Scientist: The target is ribosomal protein S18 acetylase RimI, from Micrococcales.

Target sequence: MADTTVRTATVDDARAISIVQVETWRSAYADLMPEALLRRMDVDRNAERRAETWAERHRDPRVVDLVAERGGDVVGWACVGPTDQDDLPGHGQLFAIYALAATWSSGVGHALVQEAEQRLRDGGFDRACLYVLDGNDRAAGFYERHGWREDGHTWIDERFGYGGVLVPLLERRRIRDLGEAL

Starting binder: GKRFRRDGELFFAFTEEELEAFADFIEENGSAKDYEFEDDDDFDDDNEDYIVLSLEQVQLIVLILLNPYF

Structure prediction before any mutation:
């Protein structure tokens, strides 16, 4: 039986988190990426940036990075904190959740989101938001099962080119009432 | 890099040098918004000097490069 524990990350976890992020991207997208770009996915550089910005990012104690462990190995990561969404004053946000591909469908994501919700509650948030890329039905279904429901708000990421050469990415917002049982 | 259509779908072609420059542009500017492709609907898809990518692949590349930890 695979036991998953979730704990607060410290700066000493920066490299382990970077491995999770880089390897999750490689597992999900390696067949879609040119080799020249795969070489830019550099664990050492990513880890250095995380370590260098760690203290600033966590100046607000409500910003929490979480790691999921299995057999003493970090296999997942999540990050929560206050949202900057203008129409959601006082809300929290789940910014990221990643798990190594070998652990998909094994309960790691469930453990991370449960702890992320608890840490958001501990931070004083009654409600929180997240965004799911339009068309990502697996993630949408996962969040729906954990009580995160669309509020109808969408966001268009114009960094991907609006009106230009690329089609902007559409993200759909979901809200969780952190006092509500599943 | 070059932009072209085939069968109603949009494609993008880069040499390796152009792809590295595209990646540098995204990382430096934080956006793909102002990057200029050359439209070339007569592009030879069989040109071995070019890496040909779908719209979805280019969007994914931009998503990865805009990750704040990279």
């Amino acid at each position: 039986m695979a036991d998953t524990t979730v704990r607060t990350a410290t700066v000493d976890d920066a490299r382990a988190i970077s491995i999770v992020q880089v390897e999750t991207w490689r597992s999900a997208y390696a067949d879609l990426m040119p080799e020249a770009l795969l070489r830019r996915m550099d664990v050492d550089r990513n880890a250095e940036r995380r370590a260098e910005t760690w203290a600033e990012r966590h100046r607000d104690p409500r910003v929490v990075d979480l790691v999921a462990e299995r057999g003493g190995d970090v296999v997942g990561w999540a990050c929560v904190g206050p949202t900057d969404q203008d129409d959601l004053p006082g809300h929290g946000q789940l910014f990221a959740i990643y798990a190594l591909a070998a652990t998909w469908s094994s309960g790691v994501g469930h453990a991370l989101v449960q702890e992320a919700e608890q840490r958001l509650r501990d931070g004083g948030f009654d409600r929180a938001c997240l965004y799911v890329l339009d068309g990502n039905d697996r993630a949408a279904g996962f969040y729906e099962r954990h009580g995160w429901r669309e509020d109808g708000h969408t966001w268009i990421d114009e960094r991907f080119g609006y009106g230009g050469v690329l089609v902007p990415l559409l993200e759909r917002r979901r809200i969780r009432d952190l006092g509500e049982a599943l | 890099g070059k932009r072209f259509r085939r069968d109603g779908e949009l494609f993008f072609a880069f040499t390796e040098e152009e792809l590295e420059a595209f990646a540098d542009f995204i990382e430096e500017n934080g956006s793909a918004k102002d990057y200029e492709f050359e439209d070339d609907d007569d592009f030879d898809d069989d040109n071995e000097d070019y890496i040909v990518l779908s719209l979805e692949q280019v969007q994914l590349i931009v998503l990865i490069l805009l990750n704040p930890y990279f």

Colleague: All structures and binding changes here are computed predictions, not observations.

Scientist: What do the binder mutations L10M and A23Q do? L10 has no steady contact, and A23 rests against target R40.

Colleague: They are predicted to impair binding, and the binder has no reliable placement. Glutamine may crowd R40, but neither mutation is tested alone.

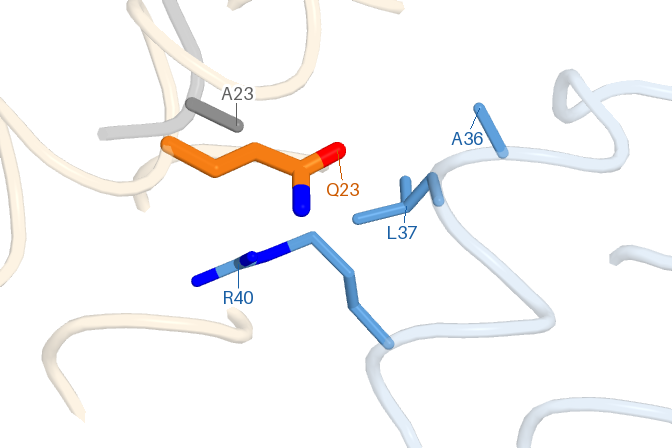
A23Q near target A36, L37 and R40, with the old side chain gray, the new one orange and target residues blue. Each close-up shows one of several predicted models, with close polar atoms joined by dashes; a bond that most other predictions lack is treated as absent in the text.

Scientist: What about Y35F, L60K and I64R? Y35 grazes target V165, L60 meets target Y29, and I64 lies against target W25, M33 and M41.

Colleague: Predicted affinity decreases, again without a dependable pose. Putting positive charges against aromatic and methionine side chains is a plausible cost.

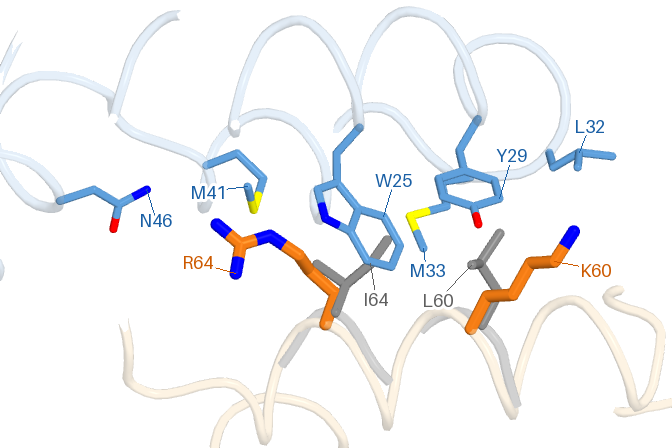
I64R and L60K near target W25, Y29, M33 and M41.

Scientist: And V58T with Q59H, in the second helix? V58 touches target L166, while Q59 meets target L169 and hydrogen-bonds to the target's V167 backbone.

Colleague: Predicted binding is essentially unchanged. Both new residues contact target Y162, but the V167 hydrogen bond goes, perhaps an even trade.

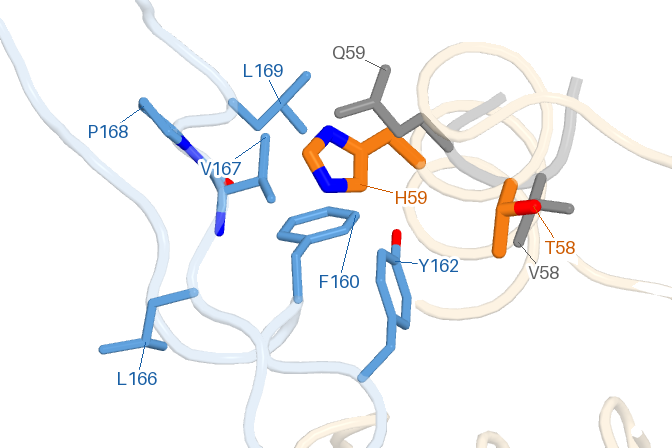
Q59H and V58T near target F160, Y162, V167 and L169.

Scientist: Next are A32G, L55H and V62I. A32 bonds backbone to backbone with target R159, A32 and V62 touch target F160, and L55 meets target V167.

Colleague: Predicted affinity holds steady. G32 bonds to target G163 instead, and H55 and I62 reach target Y162. This target loop seems to accommodate several arrangements.

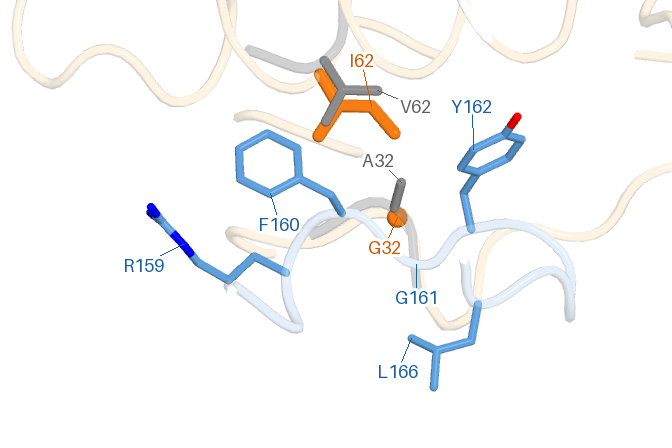
A32G and V62I near target R159, F160 and Y162.

Scientist: How do L19M and I61M fare? Both original residues touch target L37, with L19 also on target P34 and I61 on target M33.

Colleague: There is no clear predicted change. M19 covers target P34 and A36, and M61 keeps L37, so the patch probably remains adequately covered.

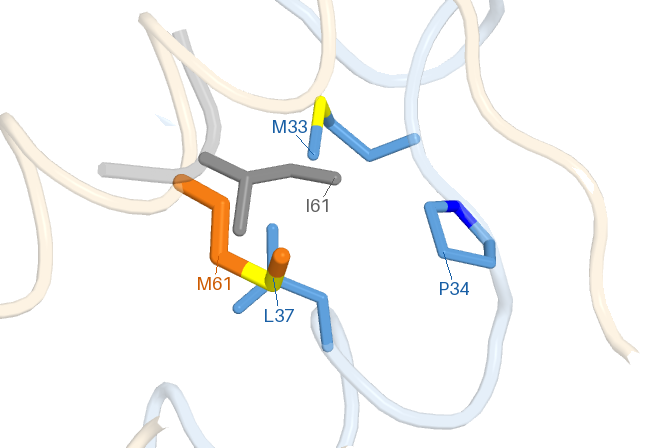
I61M near target M33, P34 and L37.

Scientist: What if those same L19 and A32 sites grow, with L19W and A32L?

Colleague: Predicted binding stays about level. W19 keeps only target L37, while L32 retains its backbone bond and adds target Y162 and L166. Contacts lost elsewhere may offset that.

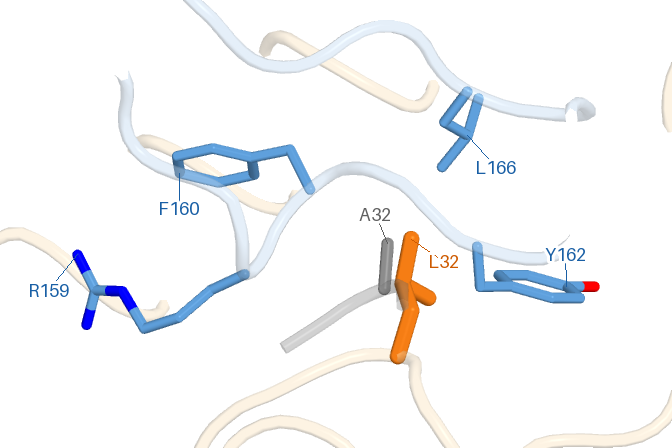
A32L near target R159, F160, Y162 and L166.

Scientist: And K2R with Q59R? K2 has no lasting contact, and Q59 has its bond to target V167.

Colleague: Neither a gain nor a loss is predicted. R2 makes no steady contact either. R59 loses the bond but lies along target V167 and L169, suggesting its long stem can substitute.

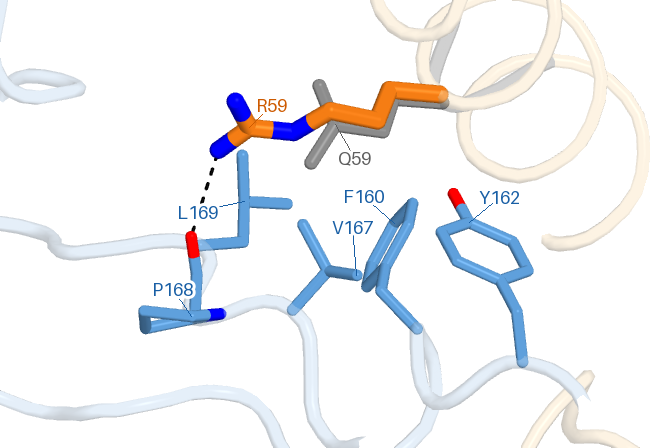
Q59R near target V167, P168 and L169.

Scientist: What about L65W and F70A? L65 only brushes target R40. F70 touches target V22 and N46, and its backbone bonds to target R45.

Colleague: That is a large predicted gain, and this variant becomes the reference. W65 lies against target R40 and M41, while A70 meets target W25 and bonds through its backbone to target R49. Binder E27 adds a salt bridge to R49. Tryptophan's broad ring suits arginine and methionine, and a smaller terminus may settle more easily, but their contributions cannot be separated.

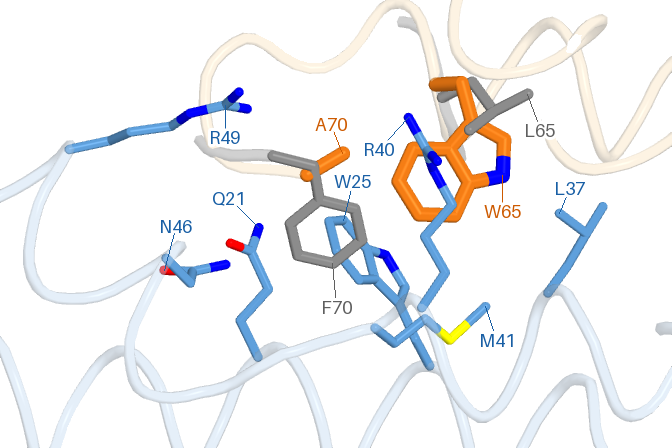
F70A and L65W near target W25, R40, M41 and R49.

Scientist: From there, what do K33L and V58I do? K33 shares a backbone hydrogen bond with target R159, and V58 touches target L166.

Colleague: Predicted binding is sharply reduced. No trustworthy pose emerges, so contacts cannot explain why.

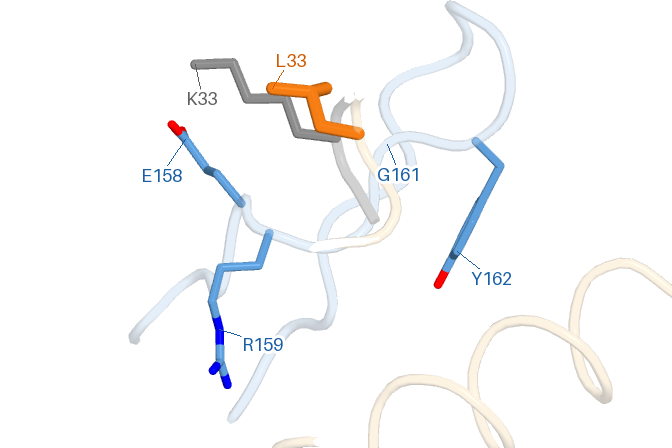
K33L near target E158, R159, G161 and Y162.

Scientist: Suppose K33L comes with I64Y instead? I64 now sits against target W25, Y29 and M41.

Colleague: Predicted affinity drops steeply, and placement is again uncertain. K33L is common to both variants, but that does not isolate it.

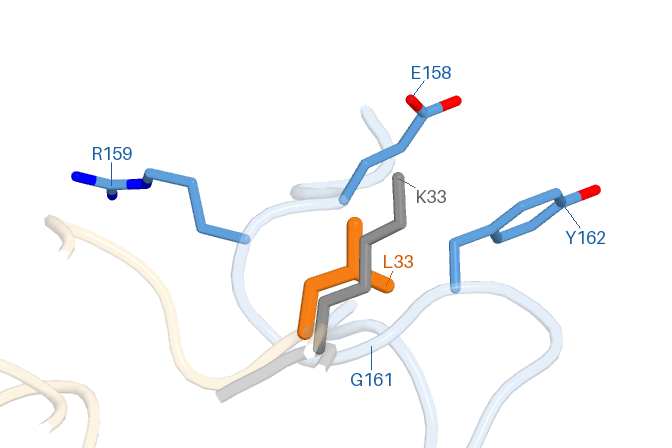
K33L beside target residues E158, R159, G161 and Y162.

Scientist: Then I64Y with Q59K, replacing the glutamine bonded to target V167?

Colleague: The pair is predicted to diminish binding greatly. Y64 keeps target W25 and M41 but loses Y29, and K59 bonds to the target's P168 backbone. Binder E27 loses its salt bridge to target R40, though these shifts do not clearly explain so large a drop.

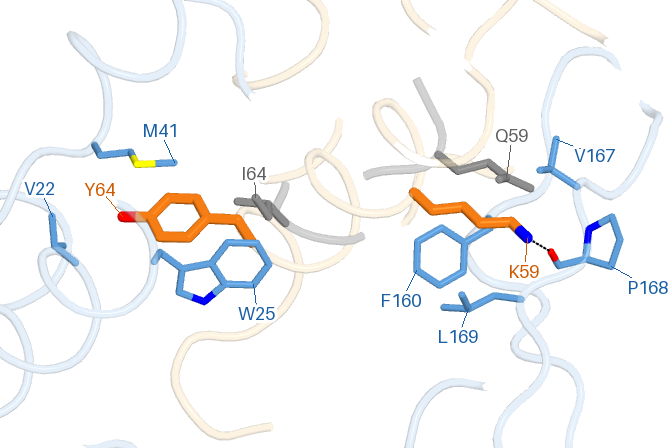
I64Y and Q59K near target W25, M41, V167 and P168.

Scientist: How about A32P, V58M and L63Q? A32 bonds to target R159, V58 meets target L166, and L63 touches target F160.

Colleague: A large loss is predicted. M58 and Q63 keep those neighbors, but binder positions 32 and 33 both lose their backbone bonds to R159. Proline lacks an amide hydrogen and restricts the backbone, so it may distort this loop.

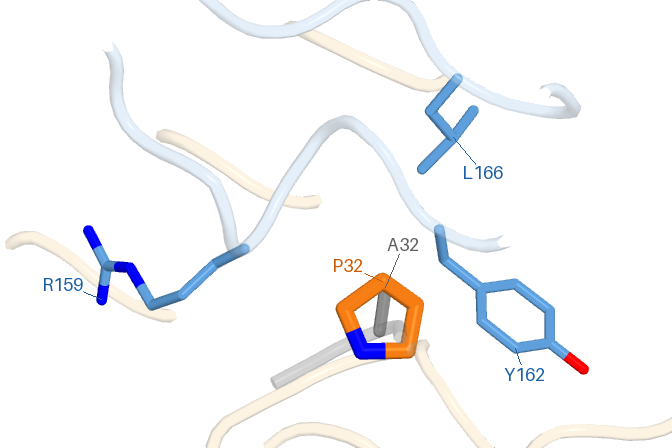
A32P near target R159, Y162 and L166.

Scientist: And E27G, I51L and L63F? E27 forms salt bridges with target R40, R45 and R49, I51 touches target P34, and L63 meets target F160.

Colleague: Predicted binding is much reduced. G27 has no steady contact, L51 only skims P34, and F63 stays on F160. Binder W65 also leaves R40. Removing the acid facing those arginines is a likely contributor, and glycine may weaken the helix.

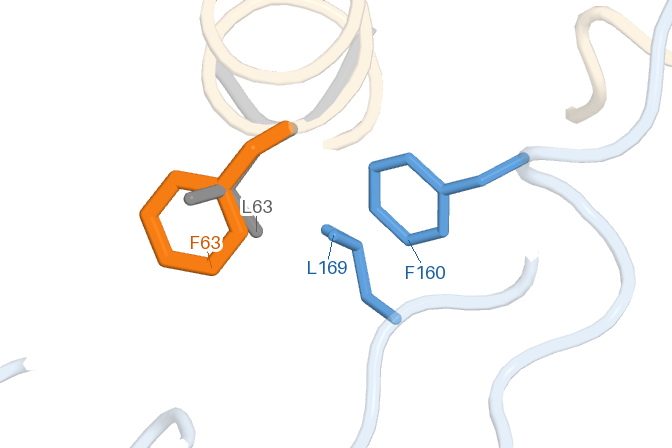
L63F near target F160 and L169.

Scientist: What happens with E20L and I64Y? E20 lightly touches target A36, L37 and R40, and I64 contacts target W25, Y29 and M41.

Colleague: They are predicted to improve binding, giving a new reference. L20 rests against R40, plausibly suiting its hydrocarbon stem, and Y64 meets W25 and M41. Since I64Y also appears in variants with large predicted losses, its effect may depend on its partners.

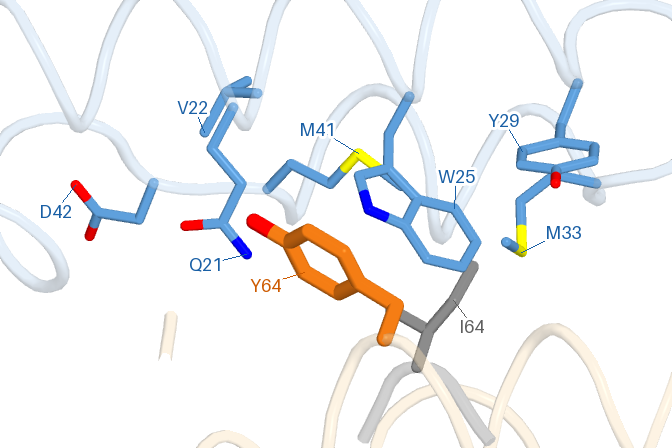
I64Y near target W25, Y29, M33 and M41.

Scientist: Next, E56Y and V58I? E56 grazes target L32, and V58 touches target L166.

Colleague: Predicted affinity hardly moves. Y56 reaches target L32, L133 and G135, and I58 shifts to target V167. Binder F12 and L63 lose contacts, possibly canceling any benefit.

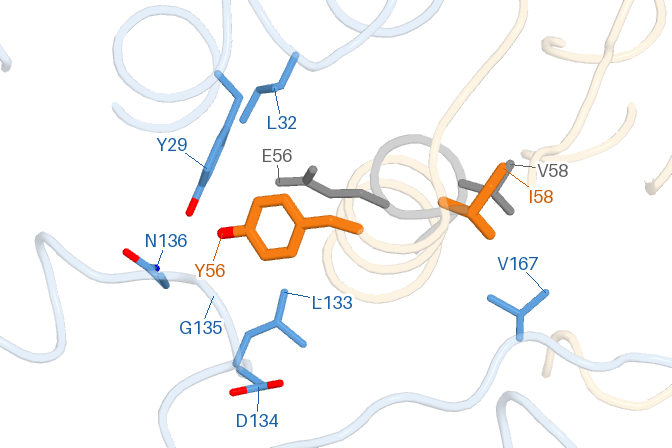
E56Y and V58I near target L32, L133, G135 and V167.

Scientist: And V58I with L55D and Q57L? L55 touches target V167, while Q57 lies against target L32 and bonds to its backbone.

Colleague: These are predicted to impair binding severely. D55 hydrogen-bonds to target Y162, which I58 also touches, and L57 meets target L32 and M33 without the bond. V58I was just tolerated, so I suspect the lost bond or the charge at 55.

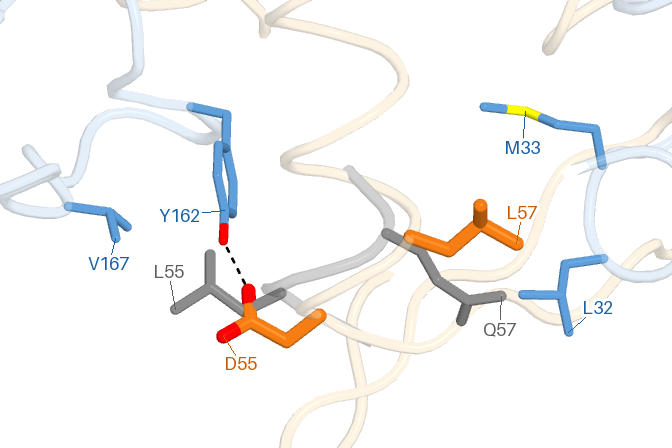
Q57L and L55D near target L32, M33, Y162 and V167.

Scientist: What about K33L, D39E and Q59K? K33 now skims the target loop around R159, and D39 has no steady contact. Q59 touches target F160 and L169 and bonds to target V167.

Colleague: Predicted affinity increases, and this becomes the reference. L33 bonds backbone to backbone with R159 and touches F160, K59 lies along F160, V167 and L169, and E39 makes no lasting contact. Binder V58 also reaches F160, so better coverage of that ring may help. K33L and Q59K both appeared in earlier predicted losses, so context seems to matter.

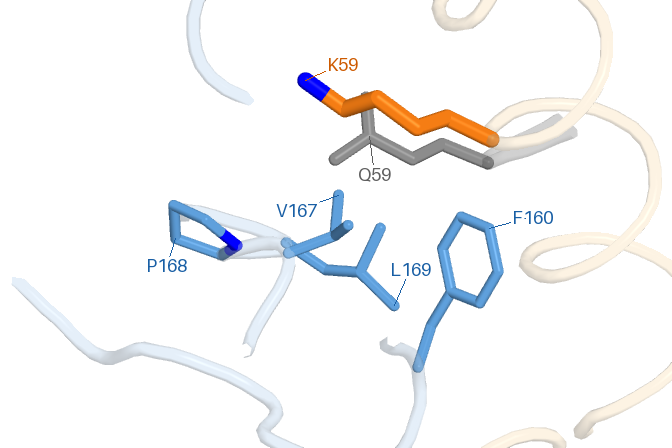
Q59K near target F160, V167, P168 and L169.

Scientist: And L55I, K59V and L60Y? L55 and K59 both touch target F160 and V167, K59 also meets target L169, and L60 contacts target Y29 and L32.

Colleague: Predicted binding falls substantially. I55 loses F160, V59 loses V167, and Y60 adds target W25. Binder L33 loses its bond to R159. The beta-branched replacements may fit this helix poorly, or tyrosine may displace it.

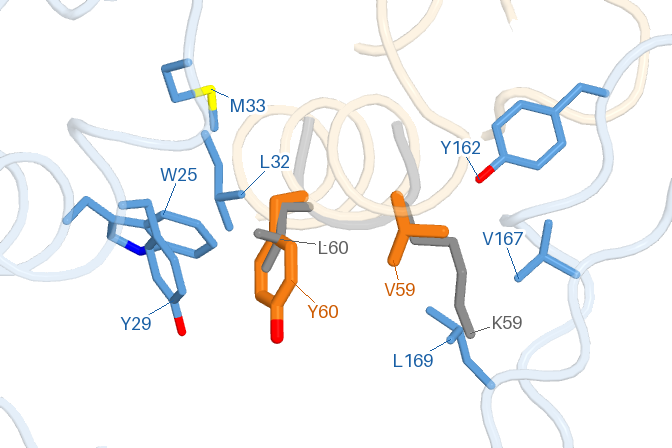
L60Y and K59V near target W25, Y29, V167 and L169.

Scientist: Which design is best overall?

Colleague: The reference carrying E20L, K33L, D39E, Q59K, I64Y, L65W and F70A. It has a confident modelled interface and far better predicted binding than the start.

Final sequence: GKRFRRDGELFFAFTEEELLAFADFIEENGSALDYEFEEDDDFDDDNEDYIVLSLEQVKLIVLYWLNPYA

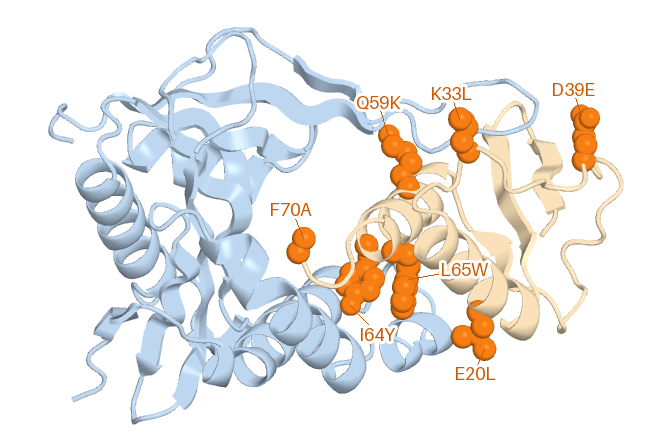
The final complex, with the target pale blue, the binder pale orange and side chains that differ from the start as orange spheres.

Scientist: So what does this target want from a binder?

Colleague: The predictions favor a largely hydrophobic second helix. Binder L55, V58, V62 and the long stem of K59 cover target F160, while L60 and I61 meet target Y29, L32, M33 and L37. Aromatics at binder 64 and 65 suit target W25, R40 and M41, with W65 arriving alongside a small residue at 70.

Around that core, they favor leucine at binder 20 against target R40, and acids at 24 and 27 facing target R40 and R45. Binder Q57 bonds to the target's L32 backbone, and the binder loop at 31 to 33 to that of R159.

They disfavor variants with positive charges at 60 and 64, aspartate at 55 with leucine at 57, proline at 32, or glycine at 27. All of these come from combined mutations, so they are leads rather than rules for single residues.